User: What surface of the target does this nanobody cover? The target is an HPF/RaiA family ribosome-associated protein from Lysobacter.

Target sequence: MRIEINHDKNIQFDESVERHVRQTLDNTLARFADQVTRVEVHLHDKNAERRGANDRQCLLEAKVEGRPPLAVSDDADSIGAAITGAAKKLQRRLDTDLGRLH

Starting nanobody: EVQLVESGGGLVEAGGSLRLSCVASGLTSDIFAEAWFRQVPGQEREFVSHIILIGGSTYYADSVKGRFTISRDNAKNAMYLQMNELKPDDTAVYYCAAPDDGGVYLTDEDKYKFWGQGTQVTVSS

A model of the two together, with the target as the first chain:
Amino acid sequence: MRIEINHDKNIQFDESVERHVRQTLDNTLARFADQVTRVEVHLHDKNAERRGANDRQCLLEAKVEGRPPLAVSDDADSIGAAITGAAKKLQRRLDTDLGRLH
Amino acid sequence: EVQLVESGGGLVEAGGSLRLSCVASGLTSDIFAEAWFRQVPGQEREFVSHIILIGGSTYYADSVKGRFTISRDNAKNAMYLQMNELKPDDTAVYYCAAPDDGGVYLTDEDKYKFWGQGTQVTVSS
Repeated sequence: MRIEINHDKNIQFDESVERHVRQTLDNTLARFADQVTRVEVHLHDKNAERRGANDRQCLLEAKVEGRPPLAVSDDADSIGAAITGAAKKLQRRLDTDLGRLH
Repeated sequence: EVQLVESGGGLVEAGGSLRLSCVASGLTSDIFAEAWFRQVPGQEREFVSHIILIGGSTYYADSVKGRFTISRDNAKNAMYLQMNELKPDDTAVYYCAAPDDGGVYLTDEDKYKFWGQGTQVTVSS
């Protein structure tokens, strides 16, 4: 499973954040690794457009073999929480769609 | 709550071009994707194209690949569909749509909660 990470220029993205993103996706999607060929991660800071809670967004776009692309998004107060939330949404959908075939 | 309004439909000769617009208003910060669907009377809605608002990733139905281009102007909350090399088979009511939650295959119409009123596109032979 290939992971590509993209982020807004005003997001602090260092080695620790990258490791967290990769570990979260690898752990959460482990049992779909032979069916999900690529995951694109988009980290967005909504502060320039909105004020208030949950101003960090993680969008995941998954390339699933033999299916149209699947996209999920989650908003949270931190990048780490947004990644975790989006990964869980993706896992639940994949469980529904691919788990029934196993 | 999100409201979507399409415009730009009309009558055009085969081989011509048309540009559709979809303007979003309301709680637009919760939108992560937008799509175009089309419907011929008496048929189910057909997926045309979608765009992911962050990063601009696009996806097209096979029937329109290479002829249609989806784009978005985030400052205007506007999505566009540039339709080139139009064919009579492209005649339909075109709808813009947005989901209210993630975790969906964006080609599936039943995953979309917010819909525009539709704009008629007619391609004459």

Expert: The region in question is a face of beta strands, with adjoining loops and a neighbouring helix. All structures and binding effects here are computed estimates that only experiments could confirm. Numbering is sequential along each chain, with no antibody scheme, and residues are the binder's unless labelled as the target's. The template is the best design so far, initially the starting nanobody, which has no reliable docked position and so no contacts to assign.

User: The first trial is F32K+S57T, in CDR1 and CDR2. Does it leave affinity intact?

Expert: No, predicted affinity drops. The variant also lacks a dependable position, so contacts cannot explain why.

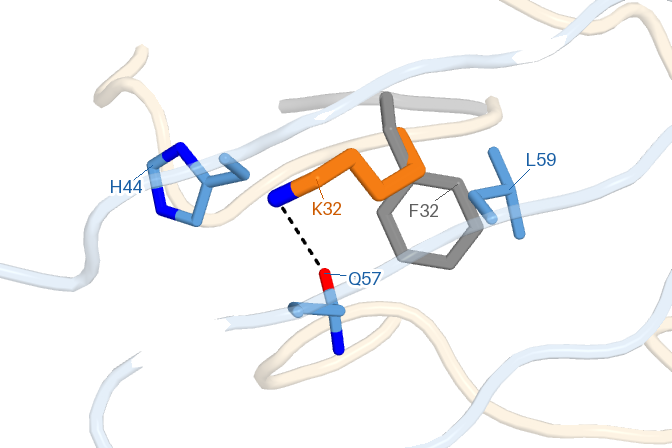
F32K near target H44, Q57 and L59, with the old binder laid onto the new pose; old side chains are gray, new ones orange and target residues blue. Each close-up shows one of several predicted models, with close polar atoms joined by dashes; the text follows the consensus of the predictions, so the two can differ.

User: What happens to binding with F32I alone?

Expert: Predicted binding stays put. Exchanging the aromatic ring for a branched side chain leaves the docking uncertain, and the template stands.

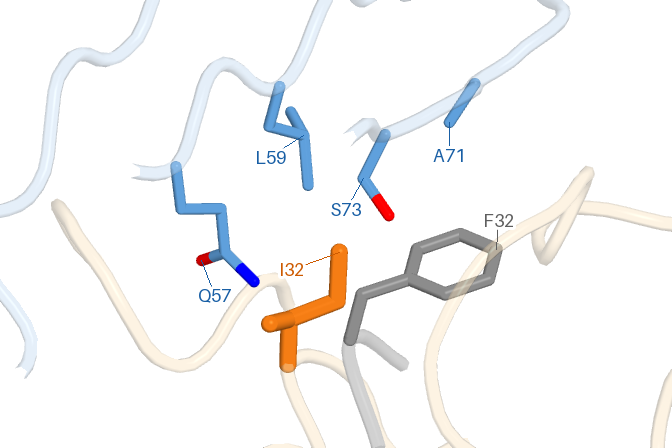
F32I with target Q57, L59, A71 and S73.

User: Is S29A+Y105M, in CDR1 and CDR3, predicted to bind more strongly?

Expert: No, it appears to bind more weakly. Both replacements remove a hydroxyl, but without a settled placement the cause is unclear.

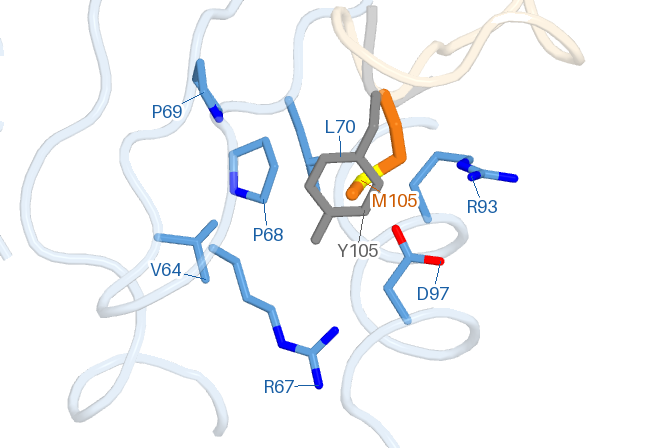
Y105M with target V64, R67, P68, P69, L70, R93 and D97.

User: Is D30S+Y59W+Y105K, one replacement per CDR, an upgrade?

Expert: No, it is a predicted downgrade, still without reliable docking. Both trials that remove Y105 fare worse, though neither isolates it.

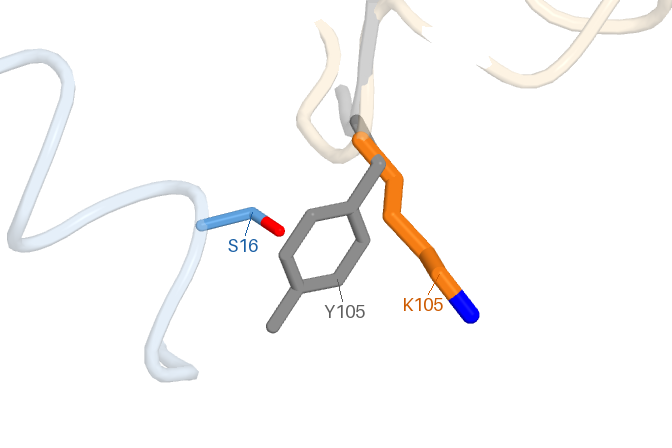
Y105K near target S16, with the old binder laid onto the new pose.

User: Following I54V+G102V+V104G, in CDR2 and CDR3, how does the binder compare with the template?

Expert: It is predicted to bind better and becomes the template, now with a defined position. V54 rests against target H42 and H44, making a backbone hydrogen bond with target H42. V102 lies on target A71 and V72, and G104 pairs backbone to backbone with target A71. Glycine may let CDR3 approach the strand closely, though the three replacements share the credit.

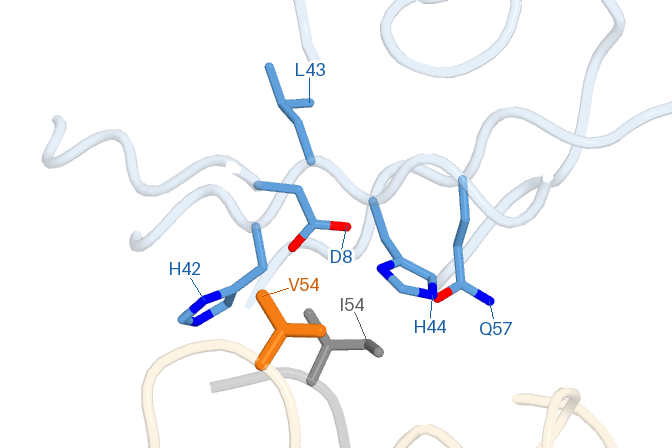
I54V with target D8, H42, L43, H44 and Q57.

User: S57 hydrogen-bonds to target E61, and G104 has that backbone pairing. Does S57K+G104A leave affinity intact?

Expert: No, computed affinity falls, and the docking becomes uncertain again. Lysine may be too long for the serine's place despite the nearby acid, or alanine's methyl may obstruct the pairing.

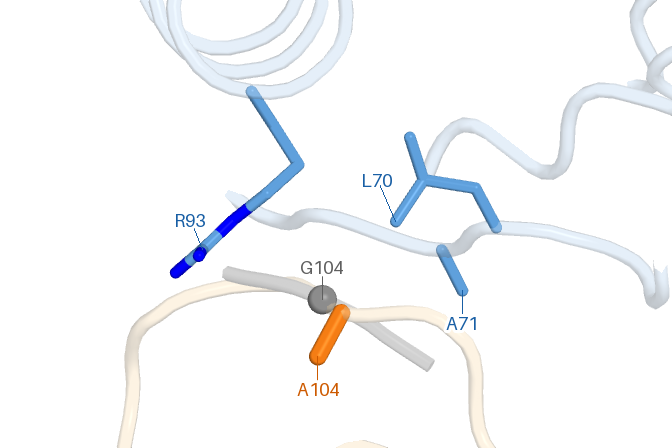
G104A with target L70, A71 and R93.

User: S29 lies against target E49, and F32 against target L59. What does S29N+F32I do to binding?

Expert: Predicted binding increases, and both replacements enter the template. N29 grazes target H44 and K46, I32 contacts target Q57 as well as L59, and S57 gains a hydrogen bond to target E40. Isoleucine may fit the strand face more neatly, but its only solo trial was neutral, in a binder without a settled position.

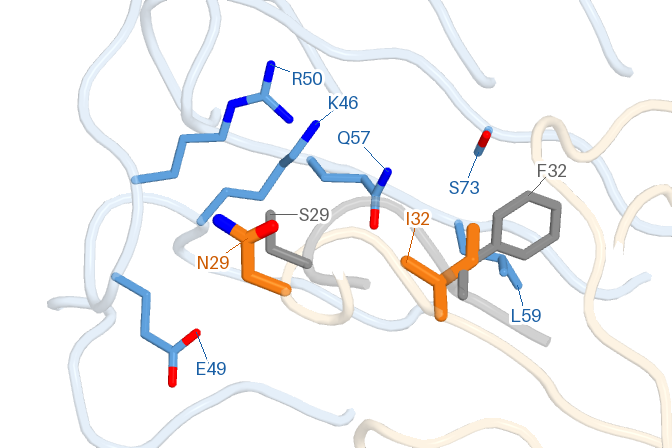
F32I and S29N with target K46, E49, R50, Q57, L59 and S73.

User: G103 makes a backbone hydrogen bond with target R93. Is G103P predicted to bind more strongly?

Expert: No, it appears weaker. The bond disappears, and proline only brushes target A71. Its ring probably restricts a stretch of backbone that must follow the target strand.

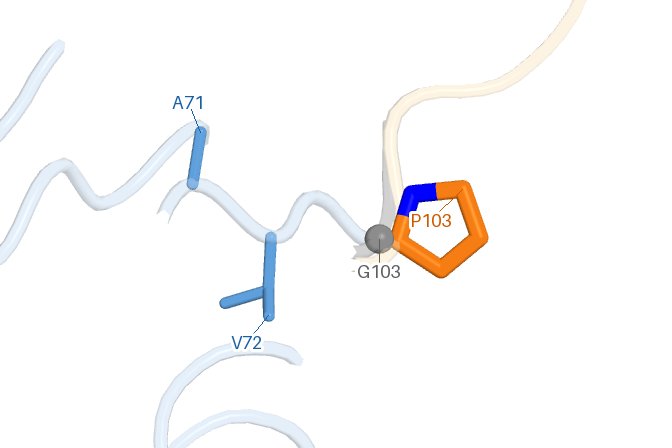
G103P with target A71 and V72.

User: D30 forms a salt bridge with target K46, I52 covers target H42 and L59, and Y59 leans on target P69. Is D30E+I52R+Y59L an upgrade?

Expert: No, it is a large predicted downgrade, with no trustworthy placement. Putting a long, charged arginine into a hydrophobic contact is a plausible cause, but the other two replacements could contribute.

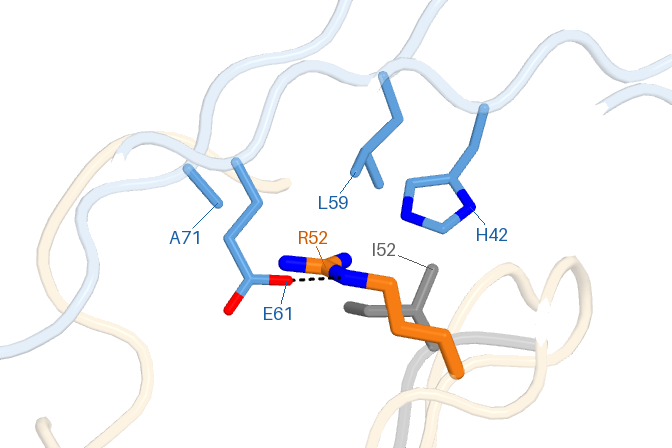
I52R with target H42, L59, E61 and A71.

User: V102 touches target L59, A71 and V72 and pairs with the backbone of target S73. Following V102I, how does the binder compare?

Expert: It is predicted to bind comparably, so valine stays. Isoleucine keeps those contacts and also presses on target S73. Both side chains are beta-branched and suit a strand, and the extra carbon seems to add little.

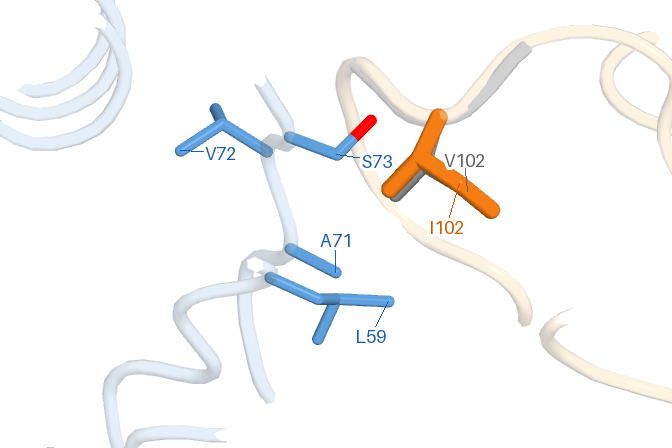
V102I with target L59, A71, V72 and S73.

User: L53, in CDR2, has no consistent target contact. Does L53R leave affinity intact?

Expert: Predicted affinity actually increases, and R53 joins the template. It lies against target H44, while N29 gains a backbone hydrogen bond with that histidine and V54 reaches target N6. Arginine's length and flat tip probably suit the histidine ring; no salt bridge appears.

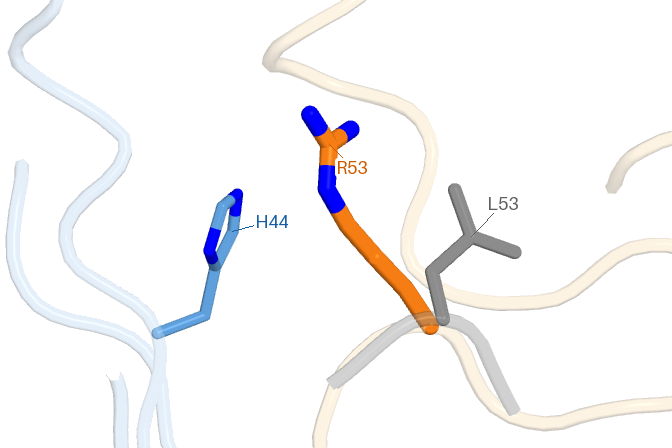
L53R with target H44.

User: In CDR1, L27 has no lasting contact and I31 skims target H44. In CDR2, G55 skims target N6 and H42. What happens with L27M+I31S+G55T?

Expert: Predicted binding decreases sharply. T55 settles on target H42, while M27 and S31 make no stable contact. The binder shifts, separating I32 from target Q57 and I52 from target H42, and breaking N29's bond with target H44. Threonine may crowd the interface, or the CDR1 replacements may reshape their loop.

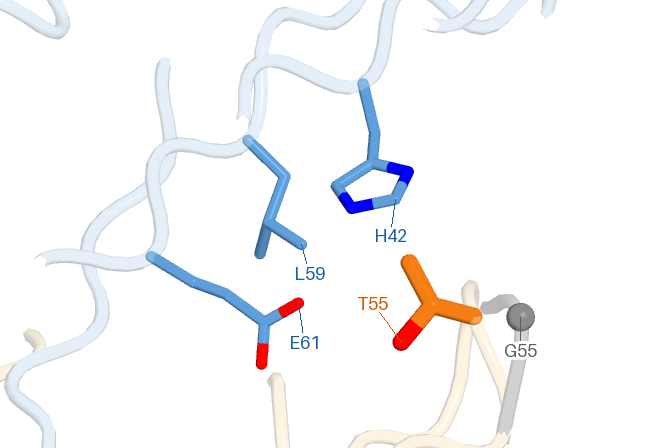
G55T near target H42, L59 and E61, with the old binder laid onto the new pose.

User: Back to G103 and its backbone bond with target R93. Is G103E predicted to bind more strongly?

Expert: Yes, it appears stronger and becomes the template. E103 forms a salt bridge with target R92, and V54 adds contact with target L43. An acid likely suits this basic side of the helix, without constraining the backbone as proline does.

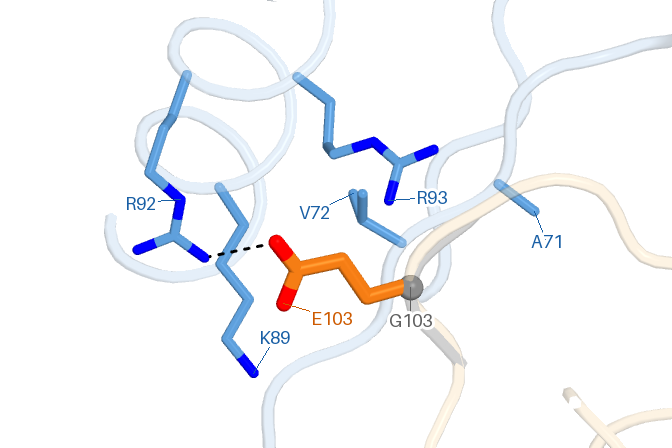
G103E with target A71, V72, K89, R92 and R93.

User: I32 sits on target Q57 and L59. V54 touches target N6, H7, L43 and H44 and keeps its bond with target H42. Y105 lies along target P68, P69 and L70, hydrogen-bonding to target R67 and D97. Is I32F+V54Q+Y105I an upgrade?

Expert: No, it is a steep predicted downgrade, and the docking is no longer reliable. Isoleucine cannot supply tyrosine's hydroxyl, and glutamine is longer and more polar than valine. Either could matter, as could the returning phenylalanine.

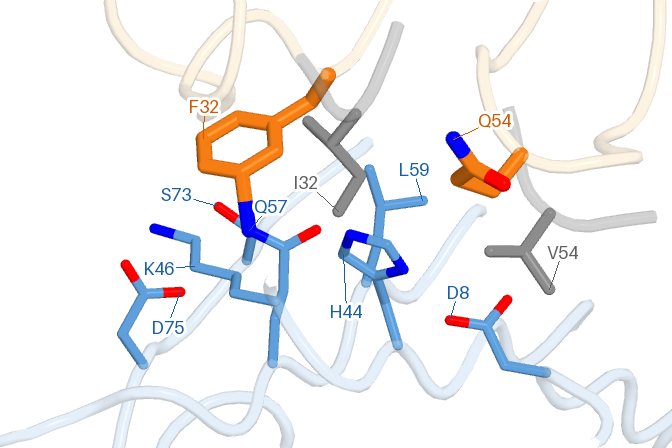
V54Q and I32F with target D8, H44, K46, Q57, L59, S73 and D75.

User: D30 and E103 form salt bridges with target K46 and R92, and V54 has the contacts just described. Following D30S+V54I+E103S, how does the binder compare?

Expert: It is predicted to bind worse. Both bridges vanish, leaving S30 just grazing target K46 and S103 grazing target A71, V72 and R93. I54 keeps the backbone bond and touches target N6, H7 and D8, but gives up target L43 and H44, and R53 also leaves that histidine. Lost charge pairing and a poorer fit at 54 may both contribute.

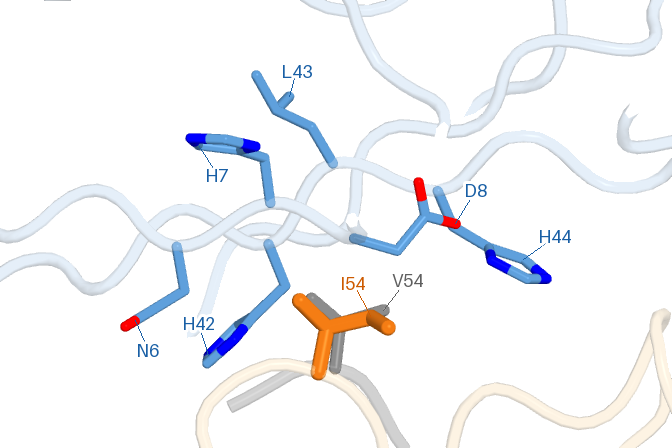
V54I with target N6, H7, D8, H42, L43 and H44.

User: G55 brushes target N6, and Y59 rests on target P68 and P69. V102 covers target L59, A71 and V72 and bonds to target S73. Does G55R+Y59N+V102A leave affinity intact?

Expert: No, predicted affinity drops heavily. R55 contacts and hydrogen-bonds to target N6, but N59 retains only target P69. A102 pairs with the backbone of target V72 and S73, yet packs only against target L59. R53 loses target H44, and V54 loses target L43 and its bond with target H42. The smaller side chains probably cover too little surface, while arginine may displace CDR2.

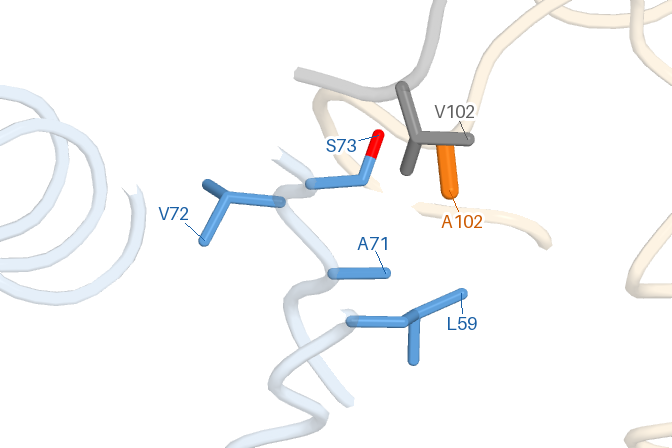
V102A with target L59, A71, V72 and S73.

User: Which design is best overall, and what does this target want from a binder?

Expert: The best carries S29N+F32I+L53R+I54V+G102V+G103E+V104G. It is predicted to bind far better than the starting nanobody, with moderate confidence in the interface.

Final sequence: EVQLVESGGGLVEAGGSLRLSCVASGLTNDIIAEAWFRQVPGQEREFVSHIIRVGGSTYYADSVKGRFTISRDNAKNAMYLQMNELKPDDTAVYYCAAPDDVEGYLTDEDKYKFWGQGTQVTVSS

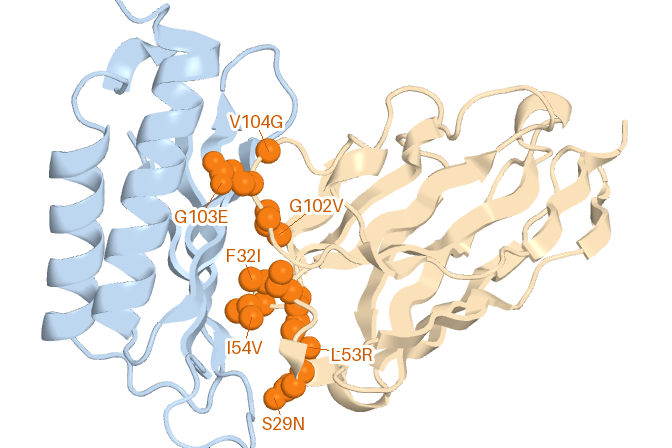
The whole final complex, with the target pale blue, the binder pale orange and side chains that differ from the start as orange spheres.

The predictions favor a CDR3 that pairs with the backbone of target A71 and S73, using valine or isoleucine at 102 and glycine at 104. Tyrosines at 59 and 105 cover the loop around target P68 and P69, while L106 and T107 add contact with target A71 and P68.

On the strand face, they favor branched hydrophobic side chains at 32, 52 and 54, arginine at 53 against target H44, and N29 beside it. A small polar S57 meets target E40 and E61, and acids at 30 and 103 meet target K46 and R92.

They disfavor proline at 103. Less certainly, since these replacements come only in combinations, they argue against enlarging 52, 54, 55, 57 or 104, shrinking 102 to alanine, or giving up either tyrosine or either salt bridge.